# Nanobody design against a CoA-binding protein

The nanobody covers a mostly helical surface of a CoA-binding protein from Spirochaetales, where a hydrophobic patch lies alongside charged side chains and several loops.

Target sequence: MTNPAERTVVVLGASDRTDRYSNRAVKELLAHGFKTIPVHPTVKTVYGLPVVPNLDSISPGVDTLTVYVSSQHASPMKESILKLKPKRVIFNPGAENEELEKALDREGIPWMHTCSLVLLSTGRF

Starting nanobody (VHH): EVQLVESGGGLVQAGESLRLSCAASGSIESLFLYGWYRQPPGKQREGVAAIAYNNIAAYAESVKGRFAISKANAKNTVYLQMNSLRPEDTAVYYCKVLQGPDFYWGQGTQVTVSS

Predicted complex (target, then binder):
């Protein structure tokens, strides 16, 4: 069963600024009933959710890691991302990361270049 | 403030095609995402297709392979090409766009597919 409430989604680069797509992504994930973990080094809360400062404190069992940070910012997190062992990784527009994609391939973790908001809009998330 | 106008709906027979258009006007700056939704009779509104500014698109399973979303950026217009129509595609079709923090909805266009 794939009840959204049983699927944990980590939003890497979740902003508290409402004009950012990662902010909208948190809002839409909550509206669709997903368990949502926003991650940002300095933001404290987003839509009432506590924001986690990094990936290291998040337990395995993540359904989806959705990435909103550039490759320059995400590449130093490669080992933390692999340790997280998400069932899949989504690279949103502007977050494409060839180095991390190759590492995910070696670990057998599926990934895609897409847009989480497009997937949520169509029931494909 | 953005205004959306859908057009191209109508009555068709099963197996035929229709093309819906949705034109955005008003205070247009940068449209990030266009979507098509539908509300079948007696059912909740459901997402059908969406396309982002960089042409990343997705489709509901029920329409994949039959419907195609596209856009014309210069016209601020999104299209839904609906091929191989079935009676279960009968619905009011709405377009939706995202600009900044806000979603905007059209008023809808009726599509009726008879057997």
């Amino acid at each position: 069963m794939t009840n959204p409430a049983e699927r944990t989604v980590v939003v890497l680069g979740a902003s508290d600024r409402t004009d950012r797509y990662s902010n909208r992504a948190v809002k839409e994930l909550l509206a669709h009933g997903f368990k949502t973990i926003p991650v940002h080094p300095t933001v404290k809360t987003v839509y009432g959710l506590p924001v986690v400062p990094n990936l290291d404190s998040i337990s395995p069992g993540v359904d989806t890691l959705t990435v909103y940070v550039s490759s320059q910012h995400a590449s130093p997190m490669k080992e933390s991302i692999l340790k997280l062992k998400p069932k899949r990784v989504i690279f949103n527009p502007g977050a494409e990361n060839e180095e991390l994609e190759k590492a995910l391939d070696r670990e057998g973790i599926p990934w895609m270049h897409t847009c989480s908001l497009v997937l949520l809009s169509t029931g494909r998330f | 403030e953005v205004q959306l106008v859908e057009s191209g709906g109508g009555l068709v027979q099963a197996g035929e095609s229709l093309r819906l258009s949705c034109a955005a006007s008003g205070s247009i700056e940068s449209l990030f995402l266009y979507g098509w939704y539908r509300q079948p009779p007696g059912k909740q509104r459901e997402g059908v297709a969406a396309i982002a500014y960089n042409n990343i698109a997705a489709y509901a399973e029920s329409v994949k392979g039959r419907f195609a979303i596209s856009k014309a950026n210069a016209k601020n217009t999104v299209y839904l090409q609906m091929n191989s129509l079935r009676p279960e595609d009968t619905a009011v079709y709405y377009c939706k766009v995202l600009q900044g923090p806000d979603f905007y909805w059209g008023q809808g266009t009726q599509v009726t597919v008879s057997s």

Numbering runs sequentially along each chain and follows no antibody scheme. All structures and binding effects here are computed predictions, not experimental results.

At the start, the binder's CDR1 and CDR2 cover target Y21, P93, T114, C115, V118 and T122, while CDR3 meets target T18, Y21 and R24. Each round modifies the reference, meaning the best design so far, and substitutions carry forward only when they improve on it.

## Round 1: Y53I/I56S

In CDR2, Y53 rests on target P93 and I56 on target T114. In this binder, Y53I/I56S is predicted to leave binding about the same.

Both replacements keep those partners, and new contacts appear elsewhere, including binder F32 with target P93. The aromatic ring at position 53 seems dispensable.

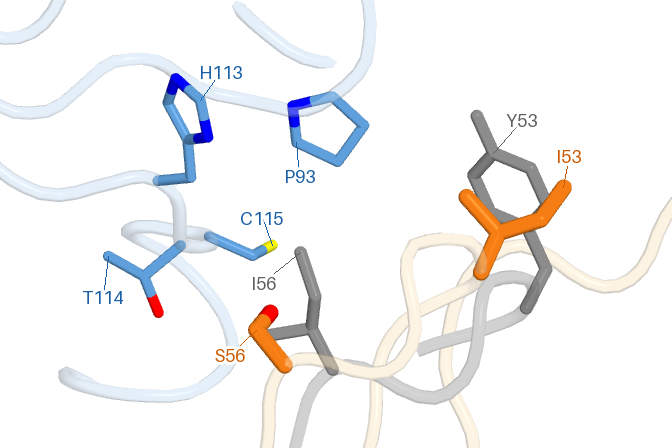
Y53I/I56S near target P93, H113, T114 and C115, with old side chains gray, new ones orange and target residues blue. Each close-up shows one of several predicted models, with close polar atoms joined by dashes; only those that persist from model to model count as bonds in the text.

## Round 2: L98Y

L98 in CDR3 lies against target Y21 and R24. Adding L98Y to the binder should make predicted binding weaker.

Tyrosine touches the same residues, so the contacts do not explain the loss. A rigid ring may fit here less comfortably than leucine.

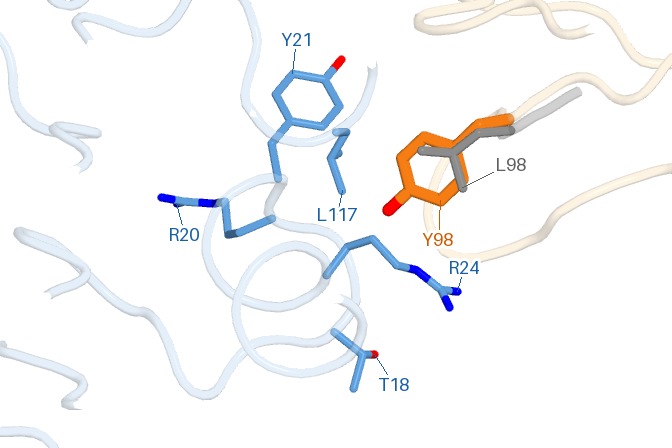
L98Y with target Y21, R24 and their neighbors.

## Round 3: A50I/A57V

In CDR2, A50 sits against target V118, which A57 only grazes. Introducing A50I/A57V into the binder sharply lowers its predicted affinity for the target.

The variant has no reliable modelled placement. Isoleucine may crowd a space that suits alanine's methyl group, though either substitution could be responsible.

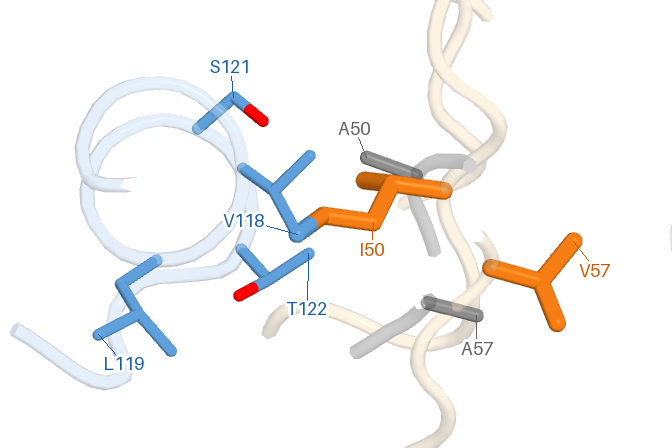
A50I/A57V beside target V118, L119, S121 and T122.

## Round 4: F32M/F103Y

F32 in CDR1 contacts target Y21 and C115, and F103 in CDR3 leans on target R24. In this binder, F32M/F103Y makes little difference to computed binding.

M32 loses target C115 but keeps target Y21, adding a backbone hydrogen bond to it. Y103 stays on target R24 and hydrogen-bonds to target E28. Elsewhere, binder A58 gains contact with target V118 as binder L33 loses it, so gains and losses may cancel.

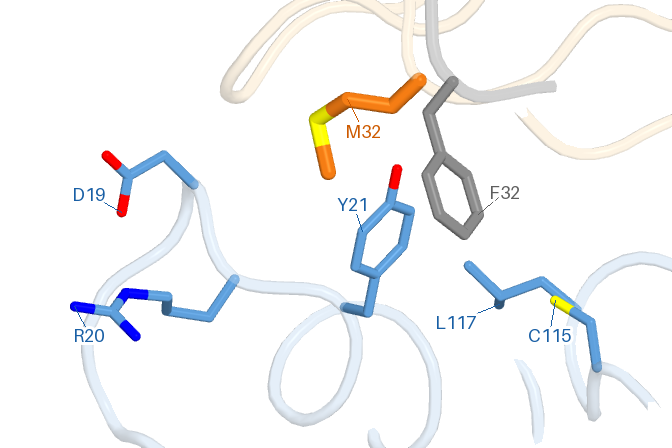
F32M among target D19, R20, Y21, C115 and L117.

## Round 5: A50Y

Here A50, which meets target V118, changes alone. Adding A50Y to the binder is expected to make binding much weaker.

No dependable bound arrangement emerges. The loss belongs to position 50, where there is probably too little room for an aromatic ring.

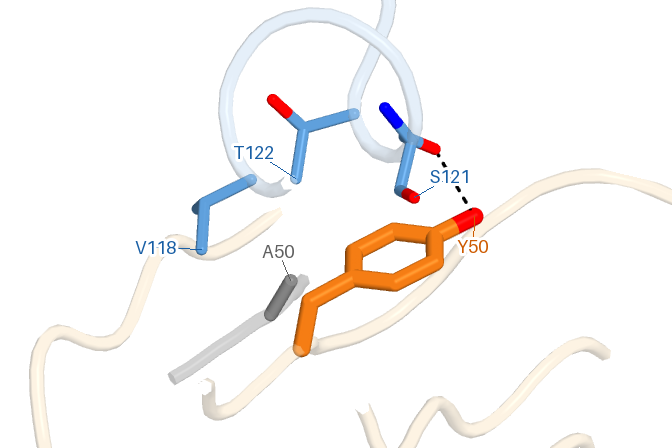
A50Y facing target V118, S121 and T122.

## Round 6: I51Y/Y59E

In CDR2, I51 brushes target V118, and Y59 lightly touches target T122 and R124. Introducing I51Y/Y59E lowers the binder's modelled affinity.

Y51 remains marginal, E59 forms a backbone hydrogen bond to target R124, and binder I56 gains target P93, C115 and V118. These added contacts do not account for the decline, which could reflect poorer packing within the nanobody.

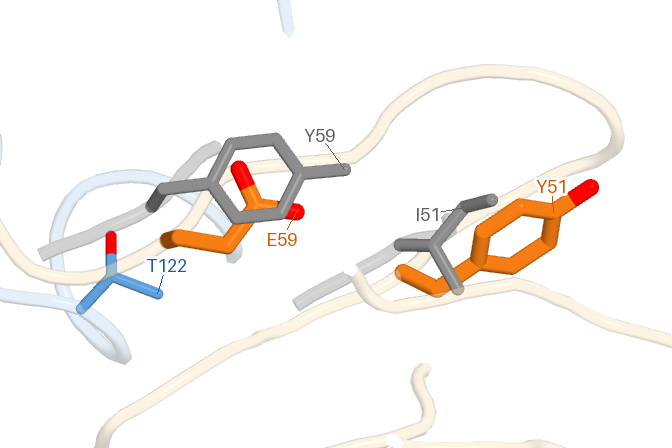
I51Y/Y59E shown with target T122.

## Round 7: I51L/F103Y

I51 only skims target V118, while F103 rests against target R24. In this binder, I51L/F103Y leaves predicted binding essentially unchanged.

Both replacements keep those contacts, and binder Y59 gains a backbone hydrogen bond to target R124. Y103 lacks its round 4 bond to target E28, suggesting that this interaction is not robust. Both conservative substitutions appear tolerated.

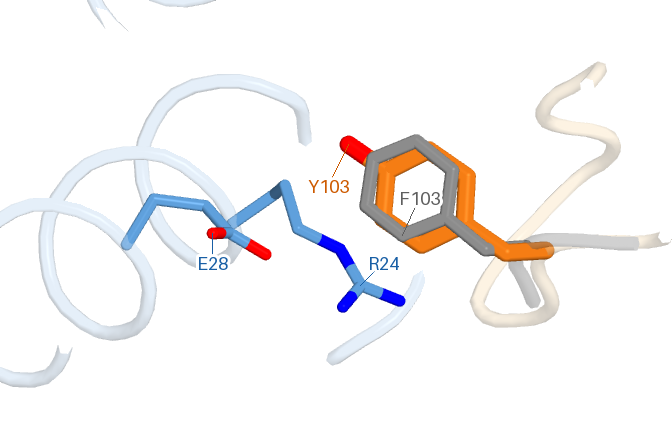
F103Y next to target R24 and E28.

## Round 8: I51F/N54T

In CDR2, I51 and N54 make glancing contact with target V118 and P93, respectively. Adding I51F/N54T should make computed binding weaker.

F51 stays peripheral and T54 has no stable partner. Binder F32 loses target C115, and binder L33 loses target V118. Together with round 6, this hints that a ring at position 51 disturbs neighboring residues, although neither round isolates it.

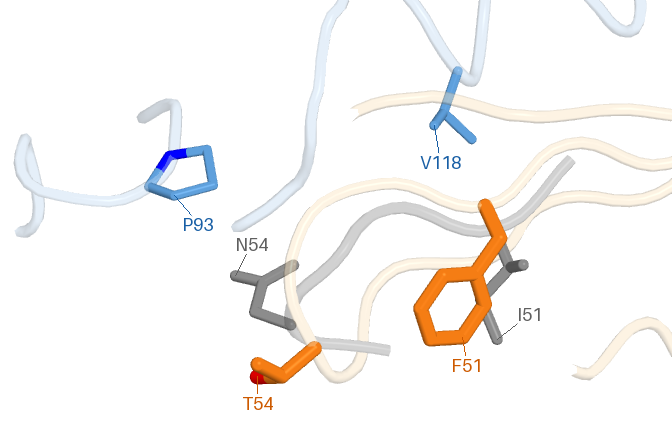
I51F/N54T with target P93 and V118.

## Round 9: L31I/A52S

L31 in CDR1 has no consistent target contact, and A52 in CDR2 just reaches target V118. Introducing L31I/A52S raises the binder's predicted affinity, and this variant becomes the reference.

The new residues are no more engaged than the old, but binder I56 picks up target C115. A subtle adjustment of the loops is plausible, though neither substitution can be credited alone.

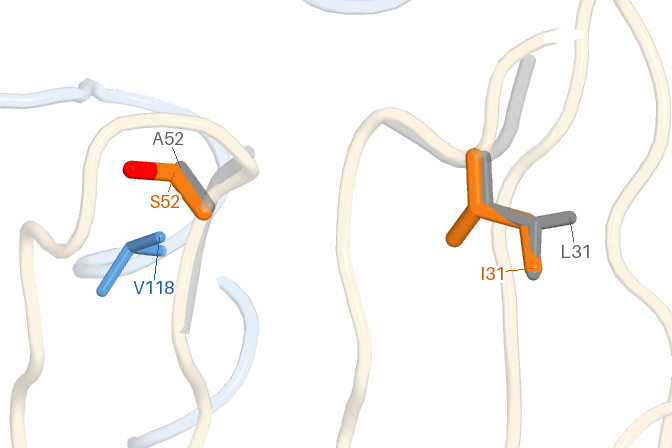
L31I/A52S shown with target V118.

## Round 10: L33H/I56R

In the new reference, L33 in CDR1 covers target L117 and V118, and I56 lies on target T114 and C115. In this binder, L33H/I56R greatly reduces predicted binding.

The complex cannot be modelled with confidence. Burying polar histidine or charged arginine against this largely nonpolar patch probably strips away water without offering compensating partners.

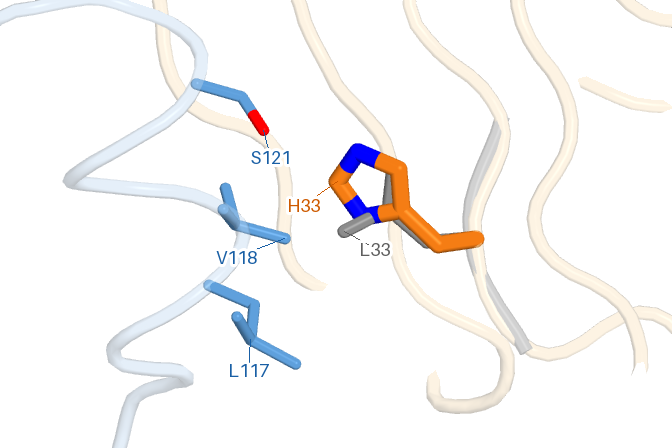
L33H overlaid on the reference's pose, near target L117, V118 and S121.

## Round 11: S52R/A58F

S52 grazes target V118, and A58, also in CDR2, sits against target T122. Adding S52R/A58F is expected to make binding far weaker.

The nanobody's position on the target becomes uncertain. Both substitutions replace small side chains with large ones, so either may hold CDR2 away from the surface.

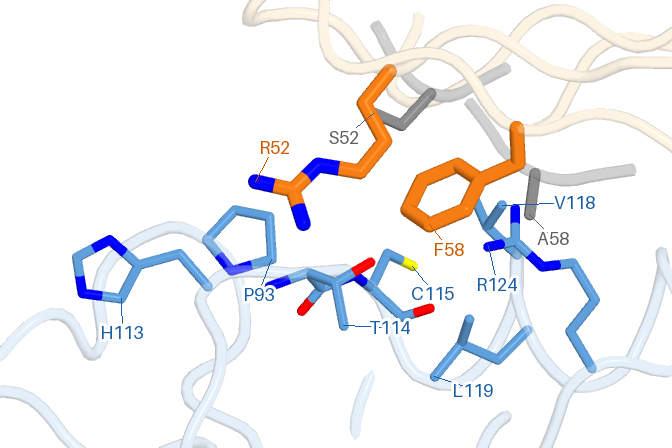
S52R/A58F amid target residues including T114, C115, V118 and L119.

## Round 12: Y53S/N54D

Y53 and N54 both contact target P93 in the reference. Introducing Y53S/N54D raises computed affinity, and the pair joins L31I/A52S in the reference.

S53 hydrogen-bonds to target Y21, while D54 stays on target P93. Binder F32 trades target C115 for target D19, R20 and R24, and binder P101 and F103 lose their hold on target R24. The new hydrogen bond and the shift of F32 may outweigh those losses, but the substitutions' separate effects are unknown.

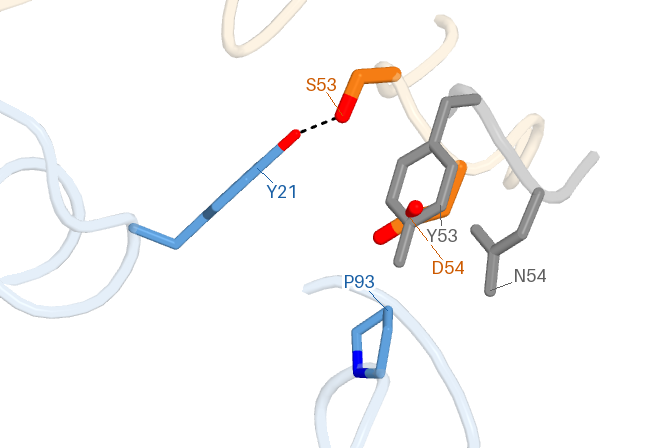
Y53S/N54D beside target Y21 and P93.

## Round 13: L33V/I56G

L33 now spans target L117, V118 and S121, and I56 spans target P93, T114 and C115. In this binder, L33V/I56G is predicted to reduce binding severely.

No convincing complex results. Valine shortens one side chain and glycine removes the other, which probably takes away hydrophobic packing. Glycine may also loosen CDR2.

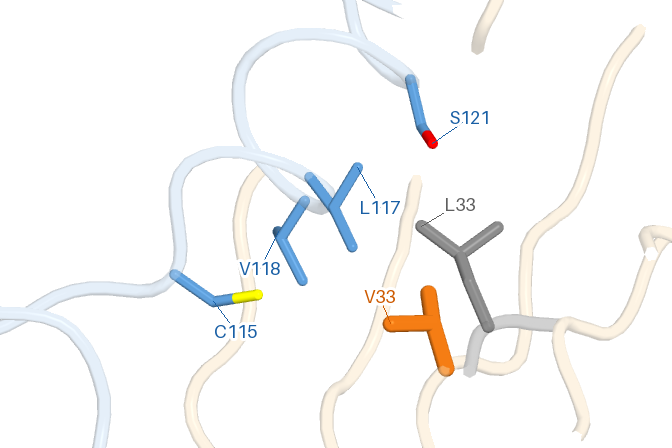
L33V with target C115, L117, V118 and S121.

## Round 14: A50V/I56L

A50 abuts target V118, and I56 lies across target P93, T114 and C115. Adding A50V/I56L should make modelled binding much weaker.

The bound geometry is too uncertain to assign contacts. Crowding by valine would fit the earlier results at position 50, but I56L may also contribute.

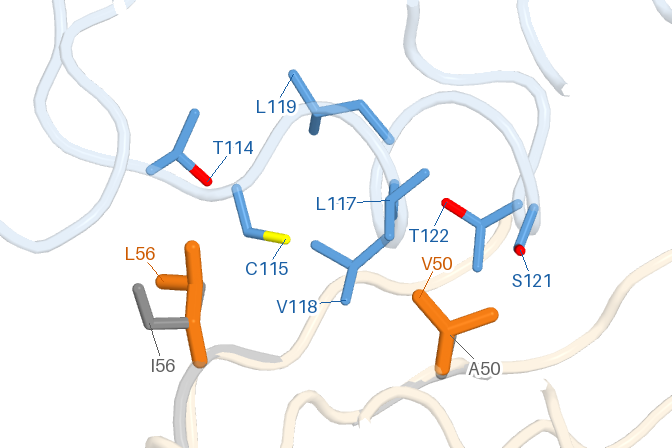
A50V/I56L overlaid on the reference's pose, with target residues including T114, C115 and V118.

## Round 15: S53K/A58W

S53 hydrogen-bonds to target Y21, and A58 nestles against target V118 and T122. Introducing S53K/A58W steeply lowers predicted affinity.

There is no trustworthy placement to inspect. Lysine may be too long to reproduce serine's bond, and, as in round 11, a large ring at position 58 may obstruct close approach.

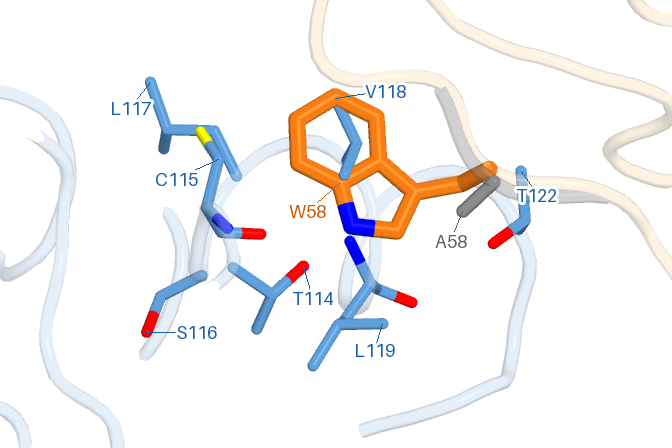
A58W overlaid on the reference's pose, with target V118, L119, T122 and their neighbors.

## Round 16: I56L/Y59E

I56 touches target P93, T114 and C115, and Y59 makes a backbone hydrogen bond to target R124. In this binder, I56L/Y59E strongly reduces computed binding.

Both replacements keep those contacts. Farther away, binder F32 loses target D19, R20 and R24, while binder P101 and F103 regain target R24. This partial reversal of round 12 may matter, but does not clearly explain so large a loss.

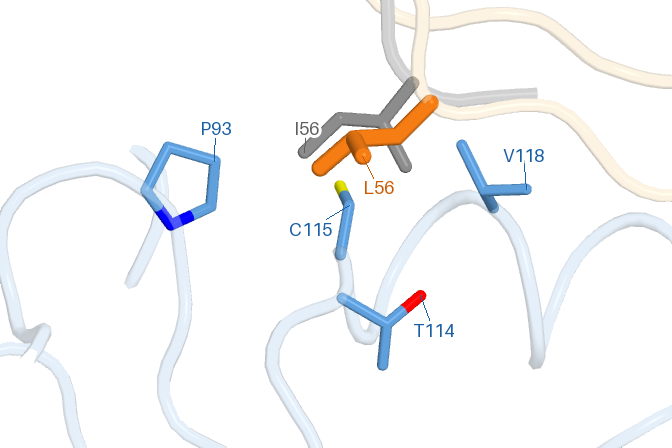
I56L beside target P93, T114, C115 and V118.

## Round 17: A50T

A50 still rests on target V118. Adding A50T to the binder is expected to make binding far weaker.

The variant settles into no well-defined complex. Threonine is only modestly larger than alanine, so limited space is the simplest reading that also covers valine, isoleucine and tyrosine.

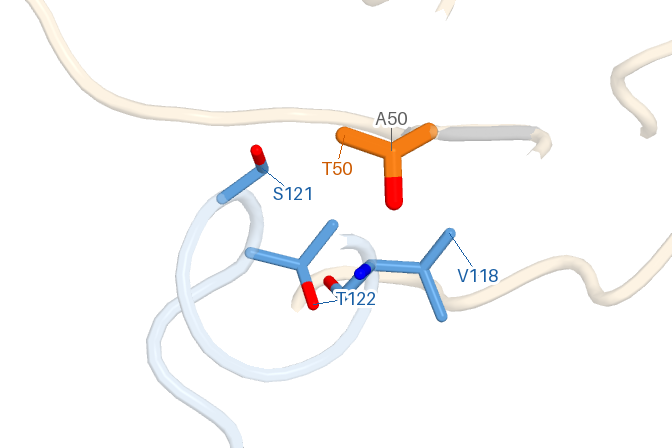
A50T overlaid on the reference's pose, near target V118, S121 and T122.

## Round 18: F103T

F103 has only a faint contact with target R24 in the reference. Introducing F103T raises the binder's predicted affinity, and the substitution is kept.

T103 hydrogen-bonds to target R24, and binder framework residue Y37 gains a hydrogen bond to the backbone of target S121. A short hydroxyl-bearing side chain probably suits the arginine better than a loosely engaged ring. Tyrosine, tried earlier in pairs, holds its hydroxyl much farther out.

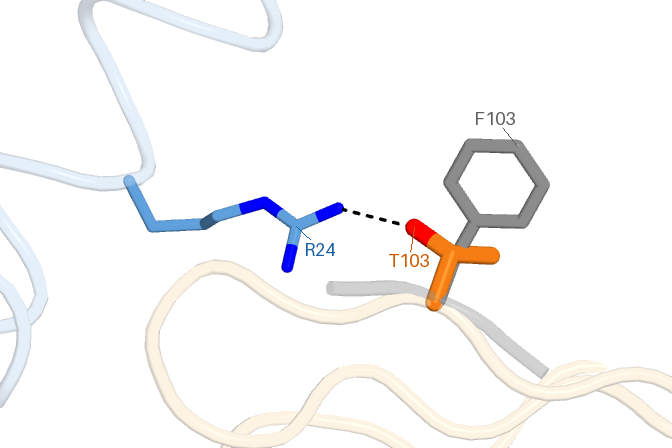
F103T beside target R24.

## Final design

The best design overall is L31I/A52S/Y53S/N54D/F103T. It is predicted to bind far better than the starting nanobody, and its interface is modelled with confidence.

Final sequence: EVQLVESGGGLVQAGESLRLSCAASGSIESIFLYGWYRQPPGKQREGVAAISSDNIAAYAESVKGRFAISKANAKNTVYLQMNSLRPEDTAVYYCKVLQGPDTYWGQGTQVTVSS

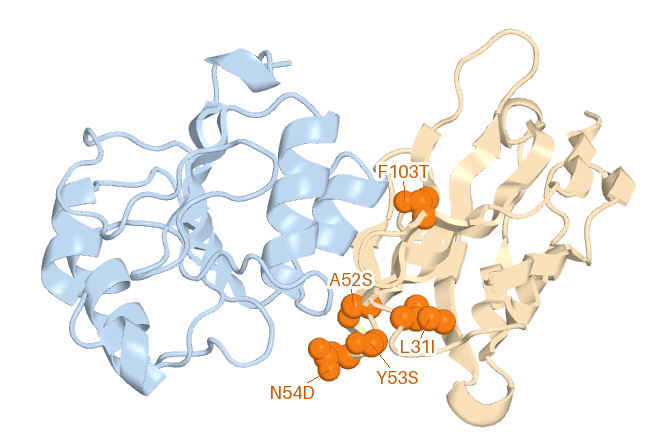
The whole final complex, with the target pale blue, the binder pale orange and side chains that differ from the start as orange spheres.

## What this target wants from a binder

The predictions favor a close, nonpolar fit around target V118. Binder A50 and A58 supply small side chains, L33 covers target L117 and V118, and I56 spans target P93, T114 and C115. The case for alanine is strongest at position 50, since positions 33, 56 and 58 change only in pairs.

Around this core, the predictions favor short polar side chains: S53 bonds to target Y21, T103 bonds to target R24, and S52 and D54 lie against target C115 and P93. Binder F32 and L98 pack around target R24, which also bonds to the CDR3 backbone. Binder E61 keeps a salt bridge to target R124, though its contribution is untested.

The predictions argue against enlarging binder position 50 or placing tyrosine at 98. With less certainty, they also disfavor rings at 51 or 58, glutamate at 59, long basic residues at 52 or 53, leucine at 56, and making 33 and 56 both smaller or both polar.